A three-helix minibinder against a Streptomyces anti-sigma factor antagonist

We start with a minibinder of 67 residues, which laid its three helices across a mostly helical face of an anti-sigma factor antagonist from Streptomyces. Every structure here was computed, and every verdict on binding was inferred from those structures, with nothing measured.

The starting design: PSERERARISIRRAMRKLVEAYEKGLMPEEEVKKLAKQEMKNAAAFFEKQGLPKKVVNEFKELIAQL

The target: MSTSRFMIESVGADRVLVLRGELDIEAGPWLACAAEDAVEQGWDRLVLDCRQVSFCDSSGLNTLLRLRAVTSRAGVPLVLADPPRSMRHVLRITETDRVLTLTDTLEEALGRRPEEASDSPEPGA

Computed backbone of the complex, before any changes:
């Protein structure tokens, strides 16, 4: 069916993939293409926006671990941003949260601070 | 349903049950983790049956071994 599960964005030096729906056996080819693109284009980081993921099973998680291995070898870190509760529990019970980089929000994954939004005080300036 | 679709459903169901057991405290947390890691290894074996490149499967198995 449709490939609307993924939306590709660039934020500064980061490549962002917006994921939707289930991360299962069918996610592999799409994520592999995104990893290859991130490596070939020299992005600083591949960020997976996980906010709209409904569930992640063993197959989806295995794909994420493969992506980490590929991107890590190429010097492109993989970051999972804001995974929902069900996904966090999968990551916890498999202990893959020990080898995957997770952030609580997409903003944290991008390394942006509120001062870039021009509404925050400077931390020491 | 195709054999591939049946396997996909079975893999999803297995992980959902482990997540439920974890969330509801139905078994010790360390036992849930042991079973979840085994489920990841079972999924890796299924990927090999699906004809995935051996390099992909081996790299993924190495990462699972770190767990």
């Amino acid at each position: 069916m449709s490939t609307s599960r993924f939306m590709i964005e660039s934020v500064g030096a980061d490549r962002v993939l917006v994921l939707r729906g289930e991360l299962d056996i069918e996610a592999g080819p799409w994520l592999a293409c995104a990893a290859e693109d991130a490596v070939e284009q020299g992005w600083d980081r591949l960020v997976l926006d996980c906010r709209q993921v409904s569930f992640c099973d063993s197959s989806g998680l295995n794909t994420l671990l493969r992506l980490r291995a590929v991107t890590s070898r190429a010097g492109v870190p993989l970051v999972l941003a804001d995974p929902p509760r069900s996904m966090r529990h999968v990551l916890r019970i498999t202990e893959t949260d020990r080898v995957l980089t997770l952030t609580d929000t997409l903003e944290e994954a991008l390394g942006r601070r509120p001062e870039e939004a021009s509404d925050s005080p400077e931390p020491g300036a | 349903p195709s054999e591939r679709e049946r396997a996909r459903i079975s893999i999803r169901r297995a992980m959902r049950k482990l997540v439920e057991a974890y969330e509801k405290g139905l078994m010790p947390e360390e036992e849930v983790k042991k079973l979840a890691k085994q489920e990841m290894k079972n999924a890796a074996a299924f990927f090999e049956k699906q004809g995935l490149p051996k390099k992909v499967v081996n790299e993924f198995k190495e990462l699972i071994a770190q767990l």

The binder's first helix set Met15 against target Phe55 and Val90, and paired its Arg8 and Arg12 with target Asp24 and Glu22. The second helix brought Ala36 and Met40 to a patch formed by target Leu61, Ile93, Thr94 and Thr96. The third ran along the target from Asn62 to Arg73. A script chose the replacements, making each new design from the best so far, which I'll call the incumbent.

The first design combined I11Q and R12K. Binder Ile11 had rested on target Asp57 and Ser58, and Arg12 on target Glu22 and Phe55. By the model, this design was more likely to bind, and it became the incumbent. Gln11 formed a hydrogen bond to target Ser59, while Lys12 kept the arginine's partners. An amide plausibly suited this polar spot better than a hydrocarbon, though the two replacements arrived together.

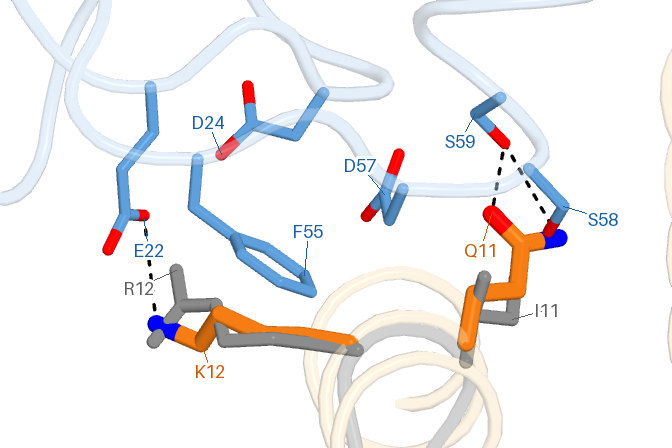
I11Q and R12K, with old side chains in gray, new ones in orange, and target residues including Glu22, Phe55 and Ser59 in blue. Dashes in these pictures mark polar contacts in a single prediction; the description keeps to bonds found in a majority of the models.

Next came K37H, at a second-helix lysine that formed a salt bridge with target Glu95. The predicted chance of binding was about the same, so Lys37 stayed. The histidine hydrogen-bonded to Glu95 and to the backbone of target Thr94, perhaps making up for the lost charge pair.

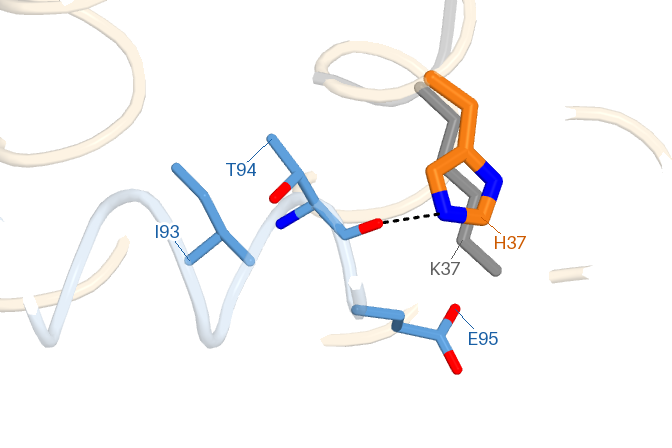
K37H beside target Ile93, Thr94 and Glu95.

A turn further along, M40L replaced a methionine lying against target Ser58, Leu61, Asn62 and Thr94. The model found binding about as likely as before, and the incumbent stood. Leucine lost Thr94 but reached the others, apparently filling the site well enough.

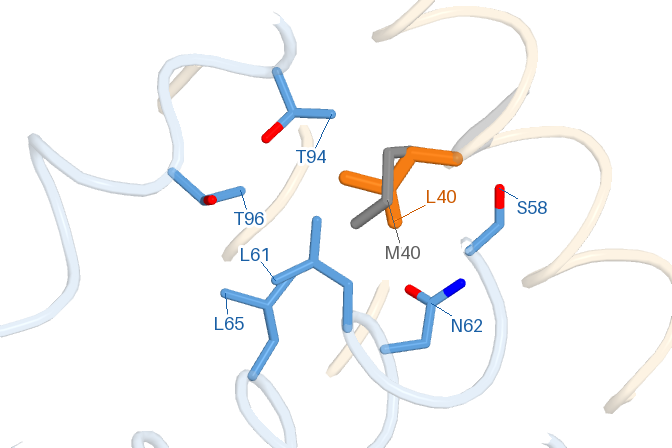
M40L among target residues including Leu61, Asn62 and Thr94.

On the third helix, F60Y added a hydroxyl to a ring that touched target Asn62 and Arg66. This left the modelled likelihood of binding essentially unchanged and was not kept. Tyrosine hydrogen-bonded to Asn62 and touched target Leu65, but gave up Arg66, possibly an even trade.

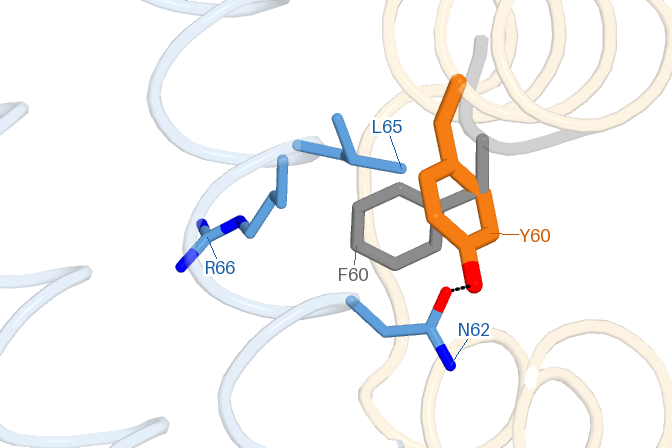
F60Y with target Asn62, Leu65 and Arg66.

F47E put an acid on the second helix, where phenylalanine only grazed target Ile25, Ser59, Asn62 and Thr63. The design was far more likely to bind, by the model, and took over as incumbent. Glu47 made hydrogen bonds to Ser59 and Asn62 and a salt bridge to target Arg66. The likely reading is that a poorly seated ring had occupied a polar site better served by a carboxylate.

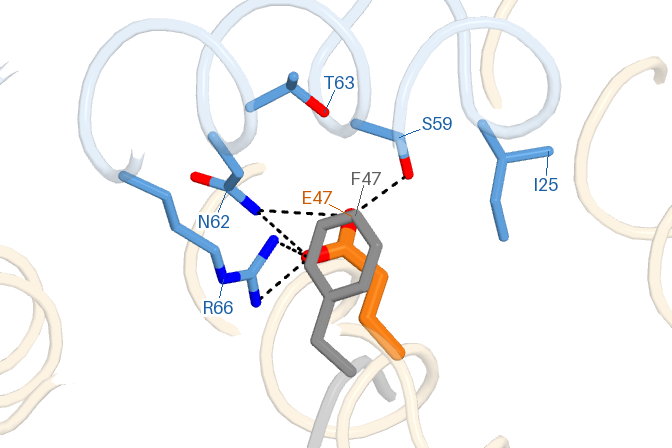
F47E amid target Ile25, Ser59, Asn62, Thr63 and Arg66.

The following design paired M40L with E47D. Binder Met40 now lay on target Leu61, Thr94 and Thr96, and Glu47 had the polar partners just described. Binding was predicted to be less likely, and the pair was dropped. Leu40 still reached Leu61 and Thr94, but Asp47 kept only the bond to target Ser59. Since leucine had been tolerated earlier, suspicion fell on the shorter acid.

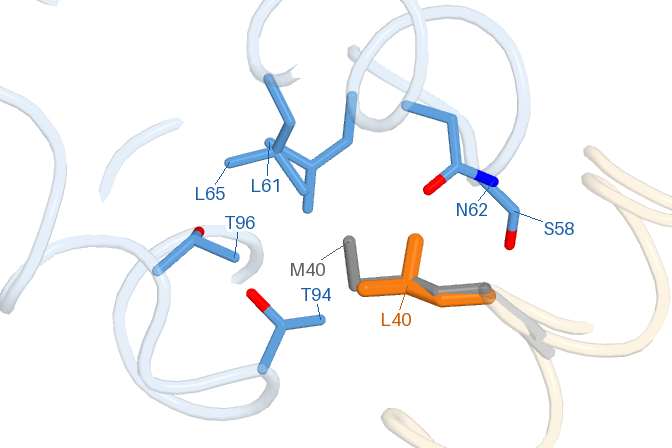
M40L against target residues including Ser58, Leu61, Thr94 and Thr96.

Then E39D and E47D shortened two binder acids: Glu39, which skimmed target Ser58, and Glu47, which reached target Ser59, Asn62 and Arg66. The model rated this design less likely to bind than the incumbent. Asp39 gained a hydrogen bond to Ser58, while Asp47 again held only Ser59. That repetition suggested length mattered at position 47, although E47D was never tried alone.

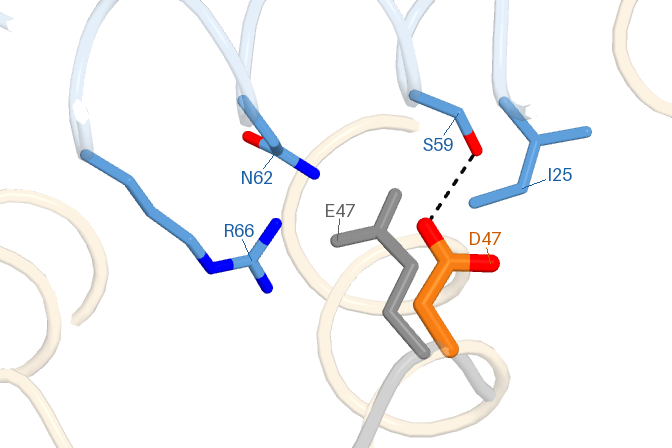
E47D with target Ile25, Ser59, Asn62 and Arg66.

In the loop after the second helix, L52M altered a leucine that touched target Ile25. Predicted binding was neither clearly more nor less likely, so leucine remained. Methionine leaned on target Arg66 instead, exchanging one contact for another.

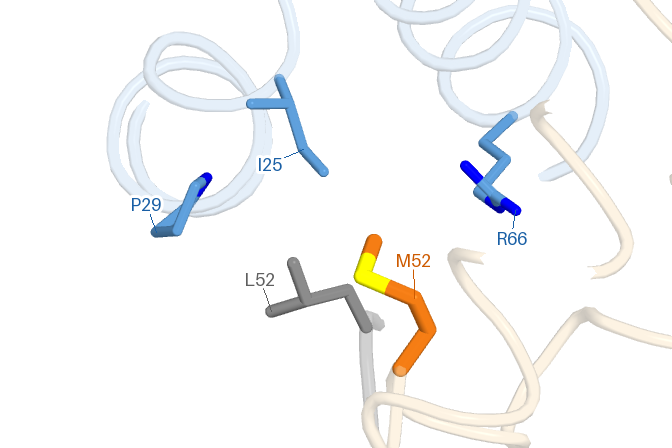
L52M near target Ile25, Pro29 and Arg66.

E5Y and L67Q changed opposite ends of the binder. Glu5 sat near the like charge of target Glu26, and Leu67 brushed target Thr94. The result was less likely to bind, by the model, and was set aside. Tyr5 found no lasting partner, and Gln67 lay against target Ile8. Elsewhere, binder Lys33 approached the positive target Arg98, so one repulsion may have replaced another. Neither replacement could be blamed individually.

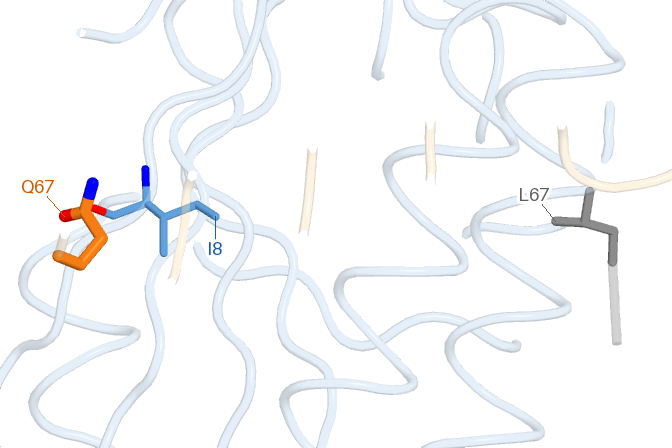
L67Q near target Ile8, with the old binder superimposed on the new pose.

M15W and A44R both added bulk. Binder Met15 nestled among target Phe55, Asp57, Ser58 and Val90, while Ala44 scarcely reached target Asn62 and Arg66. In the prediction this design was far less likely to bind, and the incumbent held. Trp15 hydrogen-bonded to the backbone of target Cys56, and Arg44 to Asn62. But the binder shifted, separating its Arg8 from target Glu22 and its Gln11 from target Ser59. One or both side chains were probably too large for the original fit.

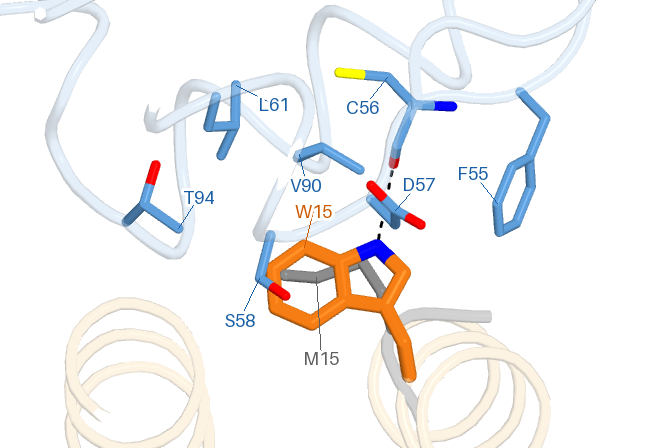
M15W among target residues including Phe55, Cys56, Leu61 and Val90.

M40A trimmed the methionine covering target Leu61, Thr94 and Thr96 down to a methyl group. The model judged binding less likely, so Met40 was retained. Alanine preserved only the backbone hydrogen bond to target Asn62. Taken with the leucine result, this suggested that the patch needed a sizeable hydrophobic side chain.

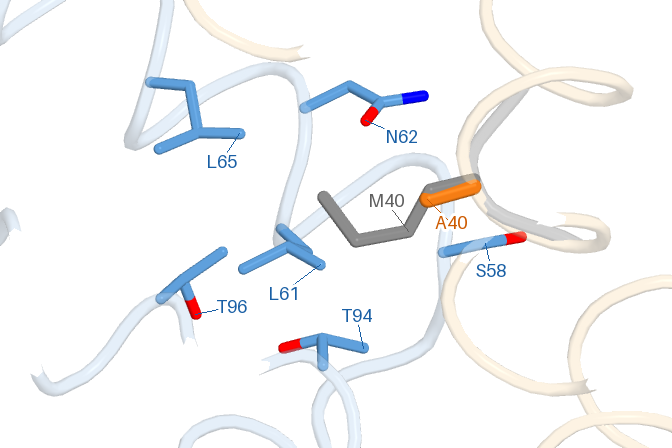
M40A facing target residues including Leu61, Asn62, Thr94 and Thr96.

K12R restored the starting arginine where lysine met target Glu22 and Phe55. It made little difference to the computed chance of binding, and Lys12 stayed. Arginine made the same salt bridge and packing contact. Either positive residue seemed to serve, which pointed to I11Q as the likelier source of the first design's gain.

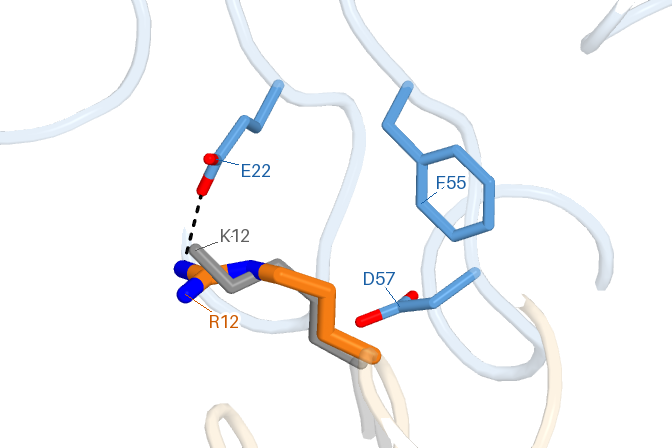
K12R beside target Glu22, Phe55 and Asp57.

E59F and F60E swapped neighbours on the third helix. Glu59 had paired with target Arg73, and Phe60 had covered target Asn62, Leu65 and Arg66. The swap was about as likely to bind as the incumbent, by the model, and was not adopted. Phe59 settled on target Ala69 and Glu60 paired with Arg66, so a new salt bridge may have offset the lost one.

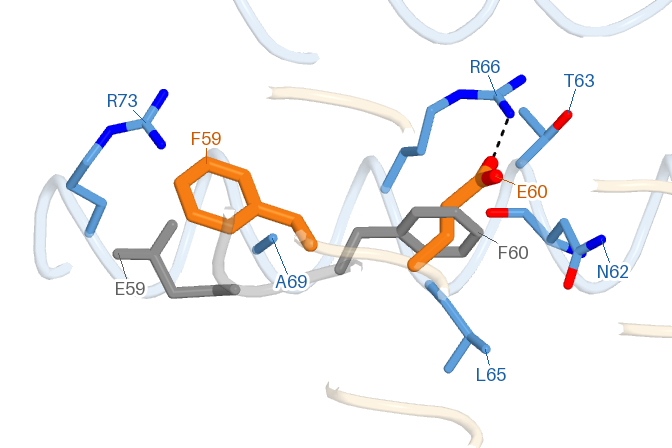
E59F and F60E along target residues including Asn62, Arg66, Ala69 and Arg73.

Back on the first helix, L18Y enlarged a residue in faint contact with target Ile93. The modelled prospect of binding hardly moved, leaving the incumbent in place. Tyrosine touched Ile93 just as lightly, so its ring apparently had little to add.

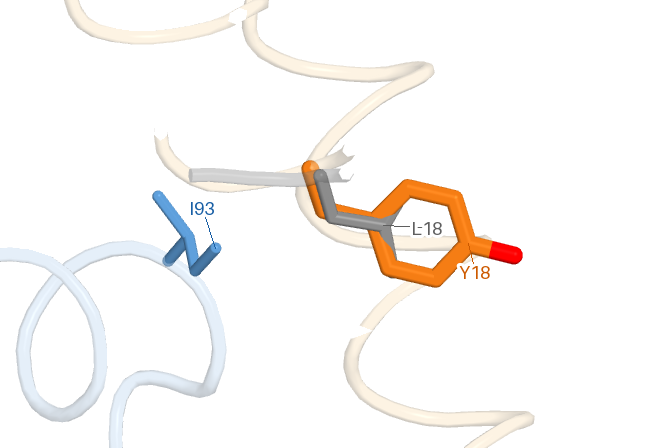
L18Y near target Ile93.

L35I changed a second-helix leucine that had no consistent contact with the target. Binding came out about equally likely in the model, and Leu35 remained. Isoleucine found no partner either, as one would expect away from the interface.

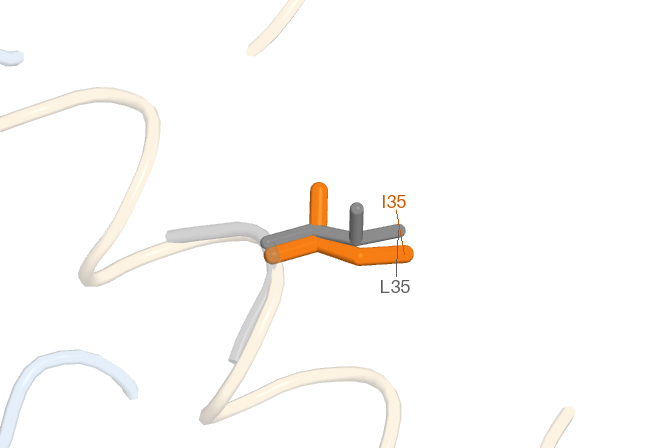
L35I, with no target residue close enough to be drawn.

R16V and E23Q came together on the first helix, where Arg16 lay on target Phe55 and Glu23 hydrogen-bonded to target His89. The predicted likelihood of binding stayed level, and neither was carried forward. Valine still met Phe55 and glutamine still bonded to His89, suggesting that neither contact required a charge.

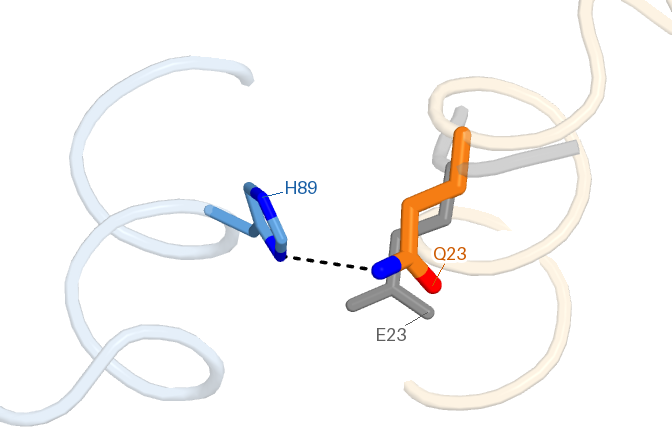
E23Q beside target His89.

F60I put a branched aliphatic side chain in place of the ring on target Asn62, Leu65 and Arg66. By the model, this design was more likely to bind, and it became the incumbent. Ile60 kept Asn62 and Arg66, while binder Met40 reached Leu65 and binder Val56 met Arg66. The smaller residue may have let its neighbours settle closer. Yet binder Glu47 lost its hydrogen bonds and rested on target Ile25, so the contacts explained the gain only partly.

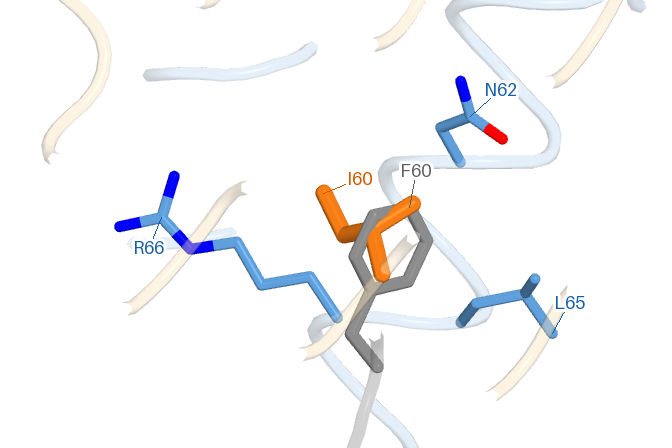
F60I with target Asn62, Leu65 and Arg66.

That design was the best of the series. It carried I11Q, R12K, F47E and F60I, had a confidently predicted interface, and was far more likely to bind than the start, by the model.

Its sequence: PSERERARISQKRAMRKLVEAYEKGLMPEEEVKKLAKQEMKNAAAFEEKQGLPKKVVNEIKELIAQL

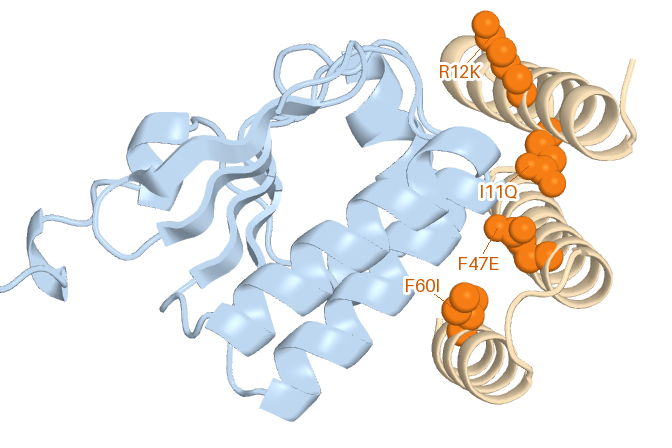
The whole final complex, with the target in pale blue, the binder in pale orange, and side chains that differ from the start as orange spheres.

So what did this target want from a binder? The predictions favored a hydrophobic centre of well-matched size: binder Met15 against target Phe55 and Val90, and methionine or leucine at position 40 over target Leu61. At binder position 60, facing target Asn62 and Arg66, they preferred isoleucine to phenylalanine.

Around that centre, they favored polar side chains on the binder: lysine or arginine at 12 for target Glu22, probably glutamine at 11 for target Ser59, and above all glutamate at 47. That glutamate's polar contacts were absent from the final structure, so the preference was better supported than any one explanation for it. Binder positions 16, 18, 23, 35, 37 and 52 tolerated the alternatives tried.

The things to avoid, by these predictions, were shrinking position 40 to alanine, shortening the acid at 47 in either pairing tried, combining Tyr5 with Gln67, and especially adding bulk at 15 and 44 together, where new hydrogen bonds did not make up for a shifted binder.